# Changing a minibinder against a DUF1801 domain-containing protein

The target is a DUF1801 domain-containing protein.

Target sequence: MAKQENSEQIAALQQQVKHSYSRLKQQLHAWLLAQAGISETFWPNDSGGFYGFVYKGKEFAHFHQGDELDLKLGRTSIAEHGLQHPEFSVSHPKRSPGSAWIELGFSDQGSLQQIQALVLLAIAPL

Starting binder sequence: MEISKEELKELVKDGIDAADTLYQDYAHEYFTVDRVIEELVEFFKEYGFEKYGLDEEFVREQKEKAKDVKEFLELIKEKLRSLVQ

A model of the two together, with the target as the first chain:
Amino acid sequence: MAKQENSEQIAALQQQVKHSYSRLKQQLHAWLLAQAGISETFWPNDSGGFYGFVYKGKEFAHFHQGDELDLKLGRTSIAEHGLQHPEFSVSHPKRSPGSAWIELGFSDQGSLQQIQALVLLAIAPL
Amino acid sequence: MEISKEELKELVKDGIDAADTLYQDYAHEYFTVDRVIEELVEFFKEYGFEKYGLDEEFVREQKEKAKDVKEFLELIKEKLRSLVQ
Repeated sequence: MAKQENSEQIAALQQQVKHSYSRLKQQLHAWLLAQAGISETFWPNDSGGFYGFVYKGKEFAHFHQGDELDLKLGRTSIAEHGLQHPEFSVSHPKRSPGSAWIELGFSDQGSLQQIQALVLLAIAPL
Repeated sequence: MEISKEELKELVKDGIDAADTLYQDYAHEYFTVDRVIEELVEFFKEYGFEKYGLDEEFVREQKEKAKDVKEFLELIKEKLRSLVQ
């Protein structure tokens, strides 16, 4: 996990991370925080850090580097919606079918809208 | 209910692959060790592994025995492999 940081160092890391965002990632980040009950957590690390998103006290999503959201959707929901774990993630090799978390890449408004729908699906039973 | 030996082998393979994925999530700093434990316990409950002794108590005991997360997940995989040997 990230080393202990003072408030000025954390603020600088947050600015650096958000400066690296694509327009789509900026839109998705803002949309997530606009949803009632979703809050953010910043996780500093050796690469600068990433944002996680919390609903009802549980982190249900976080950003990877690049245009990728990691979402806890649940094994059954992943299968029922015909979703496939990608062959490559920014962060690791293909996840097993037993994983409740799925890496969702976004490259256009259509894929962003699909991810937004999946986020709402993920938090609905919580 | 009772599953075939072939079905158990496939479930064990899925469990081993899940443990390997969780190690990568931890090693890349996206998951804490507590998240790894939570995901394992949820997986074992959902796929019916608790009846084979892979319940929350067992998972936490392996975490306490292990010197690090890598060894912890190797102990989990060792137990999984024992179900089909």

All structures and effects on binding described here come from computation, with none measured in the laboratory.

## T21G and Q24F

The starting binder is the reference until a candidate overtakes it. In its first helix, Thr21 rests against target Arg95 and hydrogen-bonds to the Ser96 backbone, while Gln24 grazes target His92 and Pro93. What happens when they become glycine and phenylalanine?

Predicted affinity falls, and the binder cannot be placed reliably on the target. Glycine may cost both contacts and helix stability, but either change could be responsible.

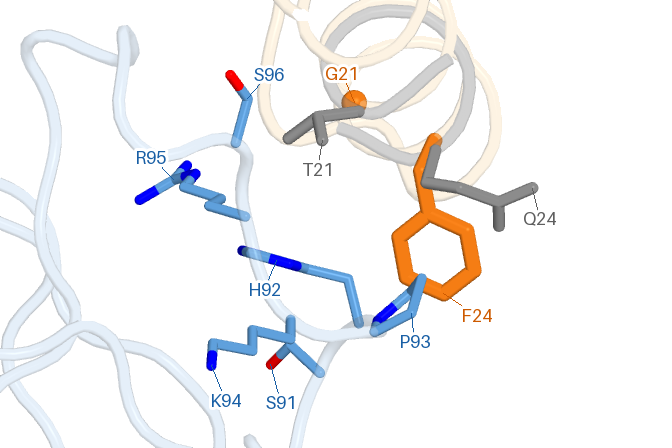
T21G and Q24F beside target Ser91 to Ser96, with old side chains in gray, new ones in orange and target residues in blue. Dashes in these pictures mark polar contacts in a single prediction; a bond that most other predictions lack is treated as absent in the text.

## Y30T

From a binder loop, Tyr30 nestles against target Phe50, His62, His64 and Ser91 and hydrogen-bonds to the Gln65 backbone. How does threonine fare in its place?

It comes out behind in the prediction. Only the His64 contact survives, suggesting that a short side chain cannot span this largely aromatic patch.

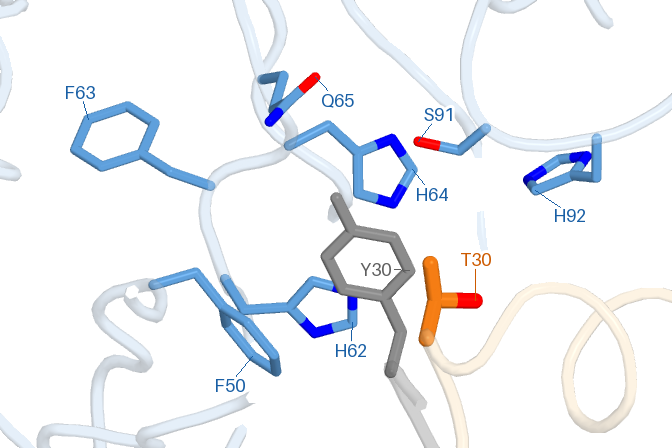
Y30T with target Phe50, His62, His64, Gln65 and Ser91.

## E39V and F43P

In the binder's second helix, Glu39 forms a salt bridge with target Lys72 and both touches and hydrogen-bonds to Trp101. Binder Phe43 lies against target Arg75. What do valine at 39 and proline at 43 bring?

Predicted affinity falls steeply, and no dependable binding arrangement emerges. Valine cannot make glutamate's polar bonds and proline tends to break helices, so both may contribute.

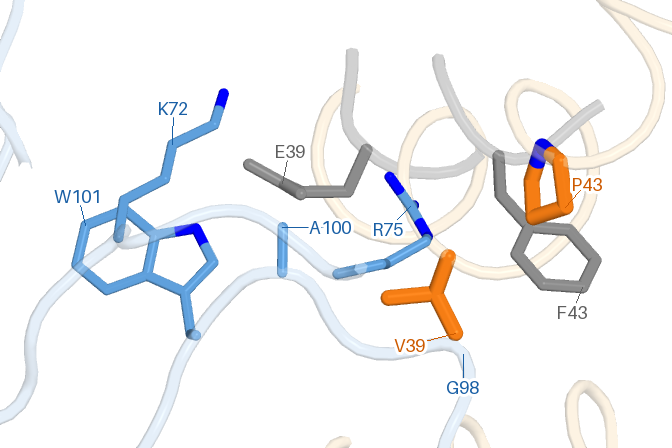
E39V and F43P, overlaid on the reference pose, near target Lys72, Arg75 and Trp101.

## K9E and F43Y

Lys9, in the binder's first helix, has no lasting target contact, while Phe43 meets target Arg75. What if the first reverses its charge and the second gains a hydroxyl?

The pair is expected to reduce affinity. Glu9 also lacks a partner, Tyr43 only brushes target Arg75 and Gly98, and binder Glu38 loses its salt bridge to target Lys58. The hydroxyl may unseat the ring, though this candidate cannot separate the two changes.

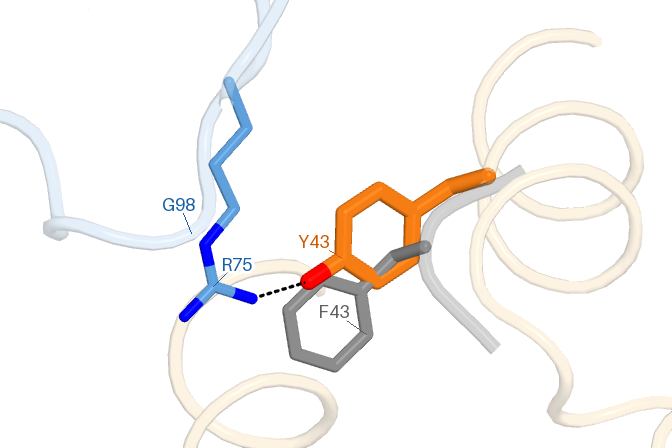
F43Y beside target Arg75 and Gly98.

## T21D

Binder Thr21 touches target Arg95 and bonds to the Ser96 backbone. What does a negatively charged aspartate do here?

Predicted affinity rises, and this candidate becomes the reference. Asp21 keeps both contacts and adds a hydrogen bond to Ser96 itself. That bond probably helps, and the nearby positive charge of Arg95 may also suit a carboxylate.

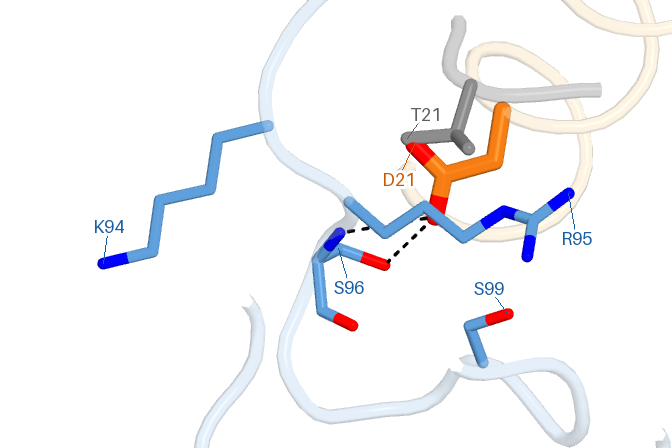
T21D with target Lys94, Arg95, Ser96 and Ser99.

## E39D

Binder Glu39 engages target Lys72 and Trp101. What follows when it keeps its charge but becomes one carbon shorter?

The candidate comes out behind in the prediction. Asp39 retains the salt bridge and hydrogen bond but no longer lies against the Trp101 ring, while binder Asp14 gains contact with target Arg75. Glutamate's extra length seems to supply useful packing.

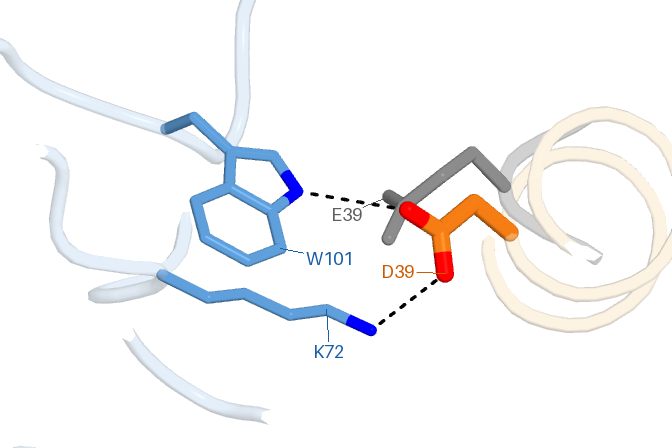
E39D beside target Lys72 and Trp101.

## E29K and E42H

Glu29 in the binder loop touches target Asn45 and bonds to the backbone of Asp46, close to that residue's negative charge. Binder Glu42, in the second helix, pairs with target Lys72. How do lysine at 29 and histidine at 42 compare?

They are expected to reduce affinity greatly, and the binder's position becomes uncertain. Although lysine looks complementary to Asp46, giving up the Lys72 salt bridge may outweigh any benefit, or the loop itself may be disturbed.

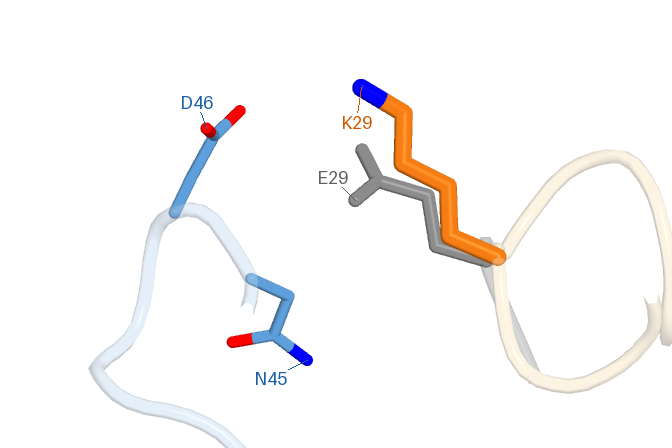
E29K near target Asn45 and Asp46.

## R35P and Y47E

Along the binder's second helix, Arg35 bonds to the backbone of target Glu59, pairs with its charge and leans on Trp101. Binder Tyr47 contacts target Arg75. What comes of proline at 35 and glutamate at 47?

Predicted affinity falls sharply, with no trustworthy model of the complex. Glutamate could in principle attract Arg75, but the pair removes two large contacting side chains, and proline may distort the helix.

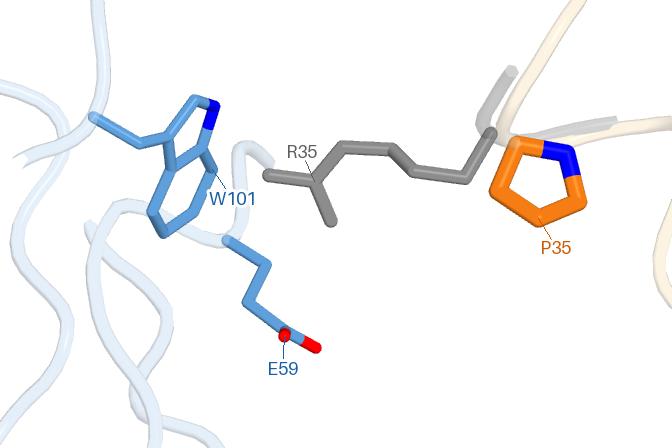
R35P, overlaid on the reference pose, with target Glu59 and Trp101.

## Q24H and R35E

In the reference, binder Gln24 rests on target Pro93, and binder Arg35 engages target Glu59 and Trp101. What if they become histidine and glutamate?

This candidate comes out far behind in the prediction, and its placement is unresolved. Repulsion between the new Glu35 and target Glu59 is a plausible cause, although His24 may share the blame.

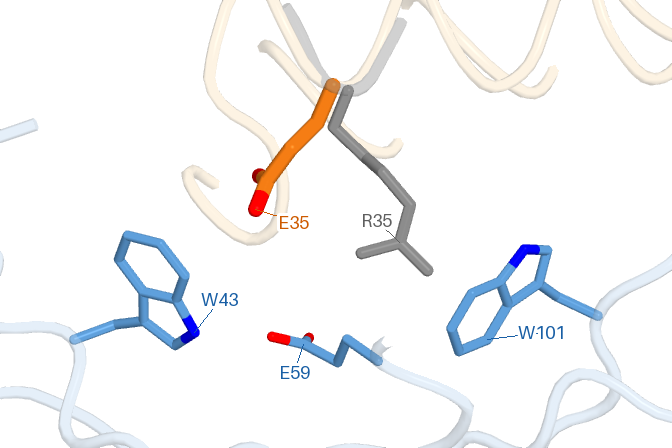
R35E, overlaid on the reference pose, near target Trp43, Glu59 and Trp101.

## D14I and Q24F

In the binder's first helix, Asp14 forms a salt bridge with target Arg75, and Gln24 touches target Pro93. What is the effect of making both hydrophobic?

The pair is expected to enhance affinity, and both changes join the reference. Phe24 spreads across target Ser91, His92 and Pro93, while Ile14 skims target Ser96 to Gly98. Binder Ala18 and Phe43 now reach target Gly98, and Phe43 also meets Arg75, though binder Asp17 and His28 let go of target Ser96 and Ser91, respectively. Broader packing may explain the gain, but neither change can be credited alone.

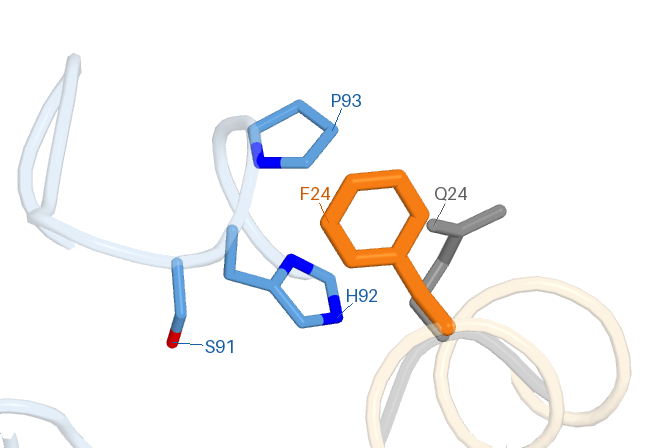
Q24F beside target Ser91, His92 and Pro93.

## E29G

Binder Glu29 contacts target Asn45 and sits near the like charge of Asp46. What happens if its side chain is removed?

Predicted affinity falls. Gly29 makes only faint contacts with target Asn6, Gln9, Ile10 and Leu13. Binder Tyr26 picks up target Glu5 and Asn6, while binder Tyr30 loses target Phe50 and His62. Glycine's flexibility may let the loop slip off the aromatic patch.

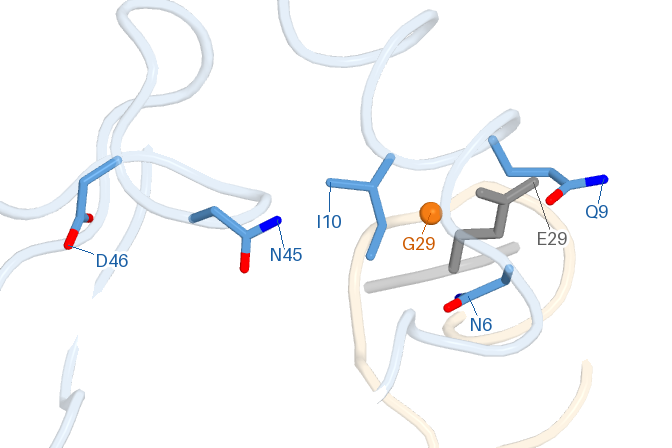
E29G with target Asn6, Gln9, Ile10, Asn45 and Asp46.

## K63A

Lys63 sits in the binder's third helix and makes no consistent contact with the target. How does alanine fare there?

It comes out far behind in the prediction. Ala63 has no target partner either, but binder Ala18, Phe24 and Glu38 lose target Gly98, Ser91 and Lys58, respectively. Meanwhile, binder His28 and Arg35 gain contacts with target Ser91 and Glu59. These scattered shifts do not readily explain so large a drop.

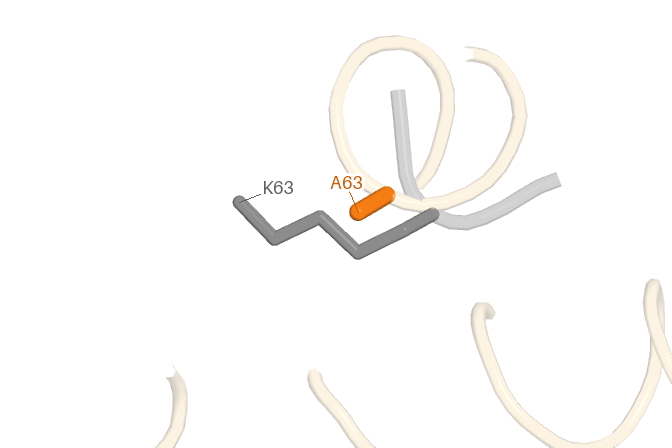
K63A, with no target residue near enough to be shown.

## F31L and E46Q

Phe31 in the binder loop lies against target His62 and Trp101, and Glu46 in the second helix pairs with target Arg75. What do the chemically similar leucine and glutamine do?

Predicted affinity falls a long way, leaving no convincing bound arrangement. Leucine lacks the flat ring and glutamine lacks the charge, and either loss could matter.

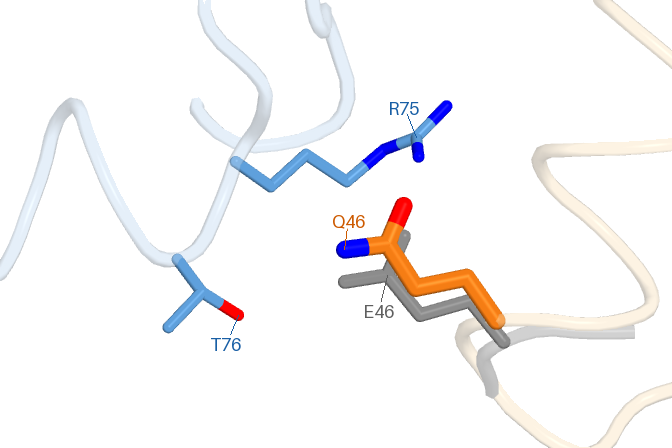
E46Q, overlaid on the reference pose, beside target Arg75 and Thr76.

## F31L and R35Y

Binder Phe31 and Arg35 both touch target Trp101, and also reach target His62 and the Glu59 backbone, respectively. What if leucine at 31 is paired with tyrosine at 35?

The combination is expected to reduce affinity severely, and the binder finds no clear position. Both candidates containing Leu31 fare badly, hinting that the phenylalanine ring matters, but neither tests it alone.

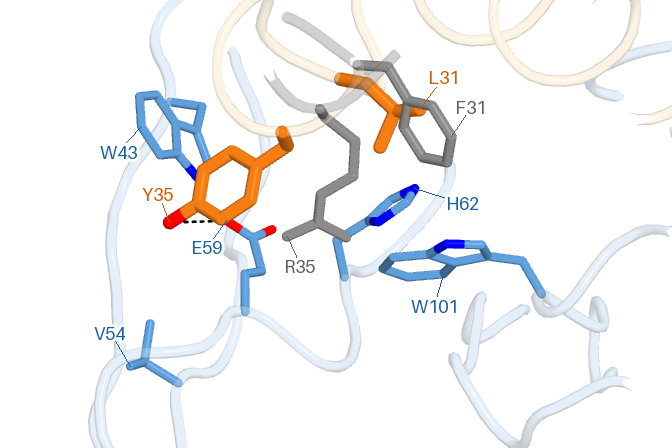
F31L and R35Y near target Trp43, Glu59, His62 and Trp101.

## F43Y

Binder Phe43 now fits against target Arg75 and Gly98. What does adding a hydroxyl do as the only change?

Predicted affinity falls steeply, and the complex cannot be modelled with confidence. Together with the earlier Tyr43 candidate, this suggests that the site has little room for a polar group at the ring's tip.

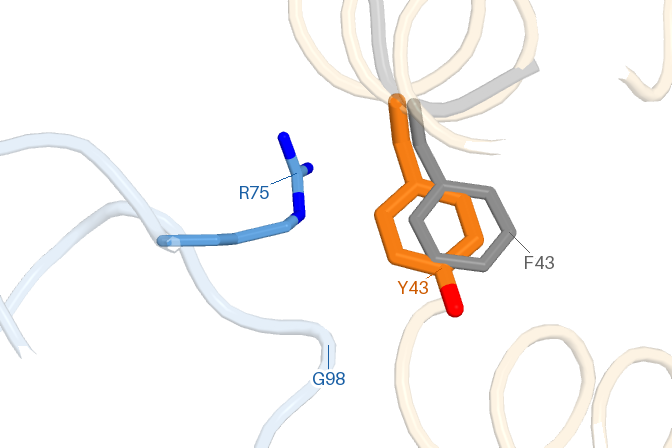
F43Y, overlaid on the reference pose, with target Arg75 and Gly98.

## A18L and K63A

Ala18 in the binder's first helix touches target Gly98, while Lys63 has no regular target partner. What results from leucine at 18 together with alanine at 63?

This candidate comes out ahead in the prediction, and both changes enter the reference. Leu18 reaches target Gly98 and Ser99, and binder Ile14 gains a backbone hydrogen bond to target Ser96 and contact with Pro97. Binder Asp21 loses its extra Ser96 bond, and binder Arg35 nears the like charge of target Lys72. Since Ala63 still has no steady contact and is unfavorable alone, the gain probably comes from leucine filling space along the target loop.

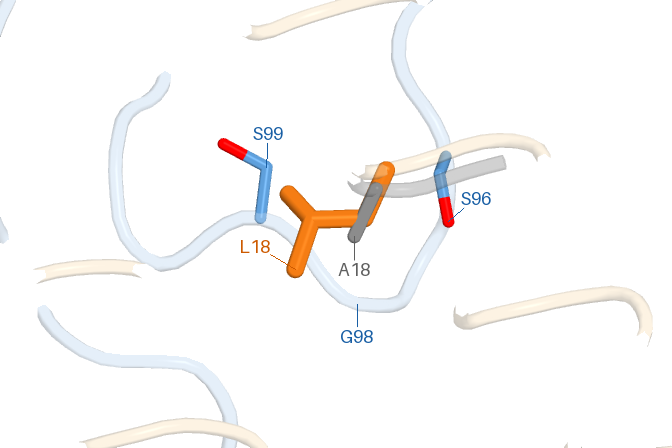
A18L beside target Ser96, Gly98 and Ser99.

## L18V and D21T

Binder Leu18 covers target Gly98 and Ser99, while binder Asp21 meets target Arg95 and the Ser96 backbone. What if 18 shrinks to valine and 21 returns to threonine?

Predicted affinity falls sharply. Thr21 keeps those contacts, but Val18 misses Ser99, and binder Ile14 and Phe43 lose target Pro97 and Arg75, respectively. Shorter reach and the missing negative charge may both contribute.

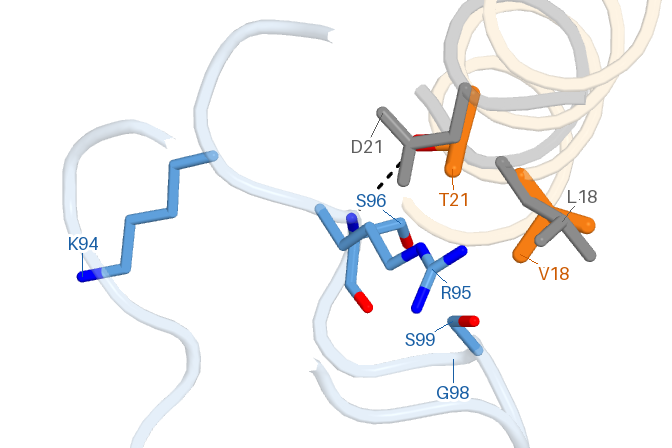
L18V and D21T with target Arg95, Ser96, Gly98 and Ser99.

## What this target wants from a binder

The best design is the A18L and K63A candidate, which also carries T21D, D14I and Q24F. Its predicted affinity is far above that of the start, and its interface is modelled with confidence.

Final binder sequence: MEISKEELKELVKIGIDLADDLYFDYAHEYFTVDRVIEELVEFFKEYGFEKYGLDEEFVREQAEKAKDVKEFLELIKEKLRSLVQ

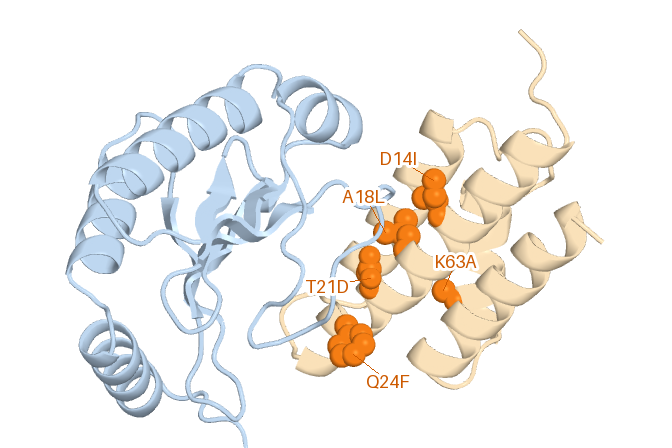
The final complex, with the target in pale blue, the binder in pale orange and side chains that differ from the start as orange spheres.

On the binder's first helix, the predictions favor sizeable hydrophobic side chains along the target loop from His92 to Ser99: Leu18, with Ile14 and Phe24 supported as a pair. They also favor aspartate at 21 beside target Arg95, which forms a salt bridge with binder Asp25.

In the binder loop, they favor aromatic Tyr30 and probably Phe31 against target Phe50, His62, His64 and Trp101. Binder Glu29 is preferred to glycine despite the like charge nearby.

On the second helix, they favor the full length of Glu39 against target Lys72 and Trp101, and phenylalanine at 43 against target Arg75 and Gly98. Binder Arg35, the acidic Glu42 and Glu46, and aromatic Tyr47 also look worth keeping, though the evidence comes only from paired changes.

The predictions disfavor shortening contacting side chains or adding a hydroxyl at 43. Candidates that put proline or glycine in a helix, or reverse an interface charge, also fall behind. Even a position away from the interface deserves care, since alanine at 63 is part of a predicted gain only alongside Leu18.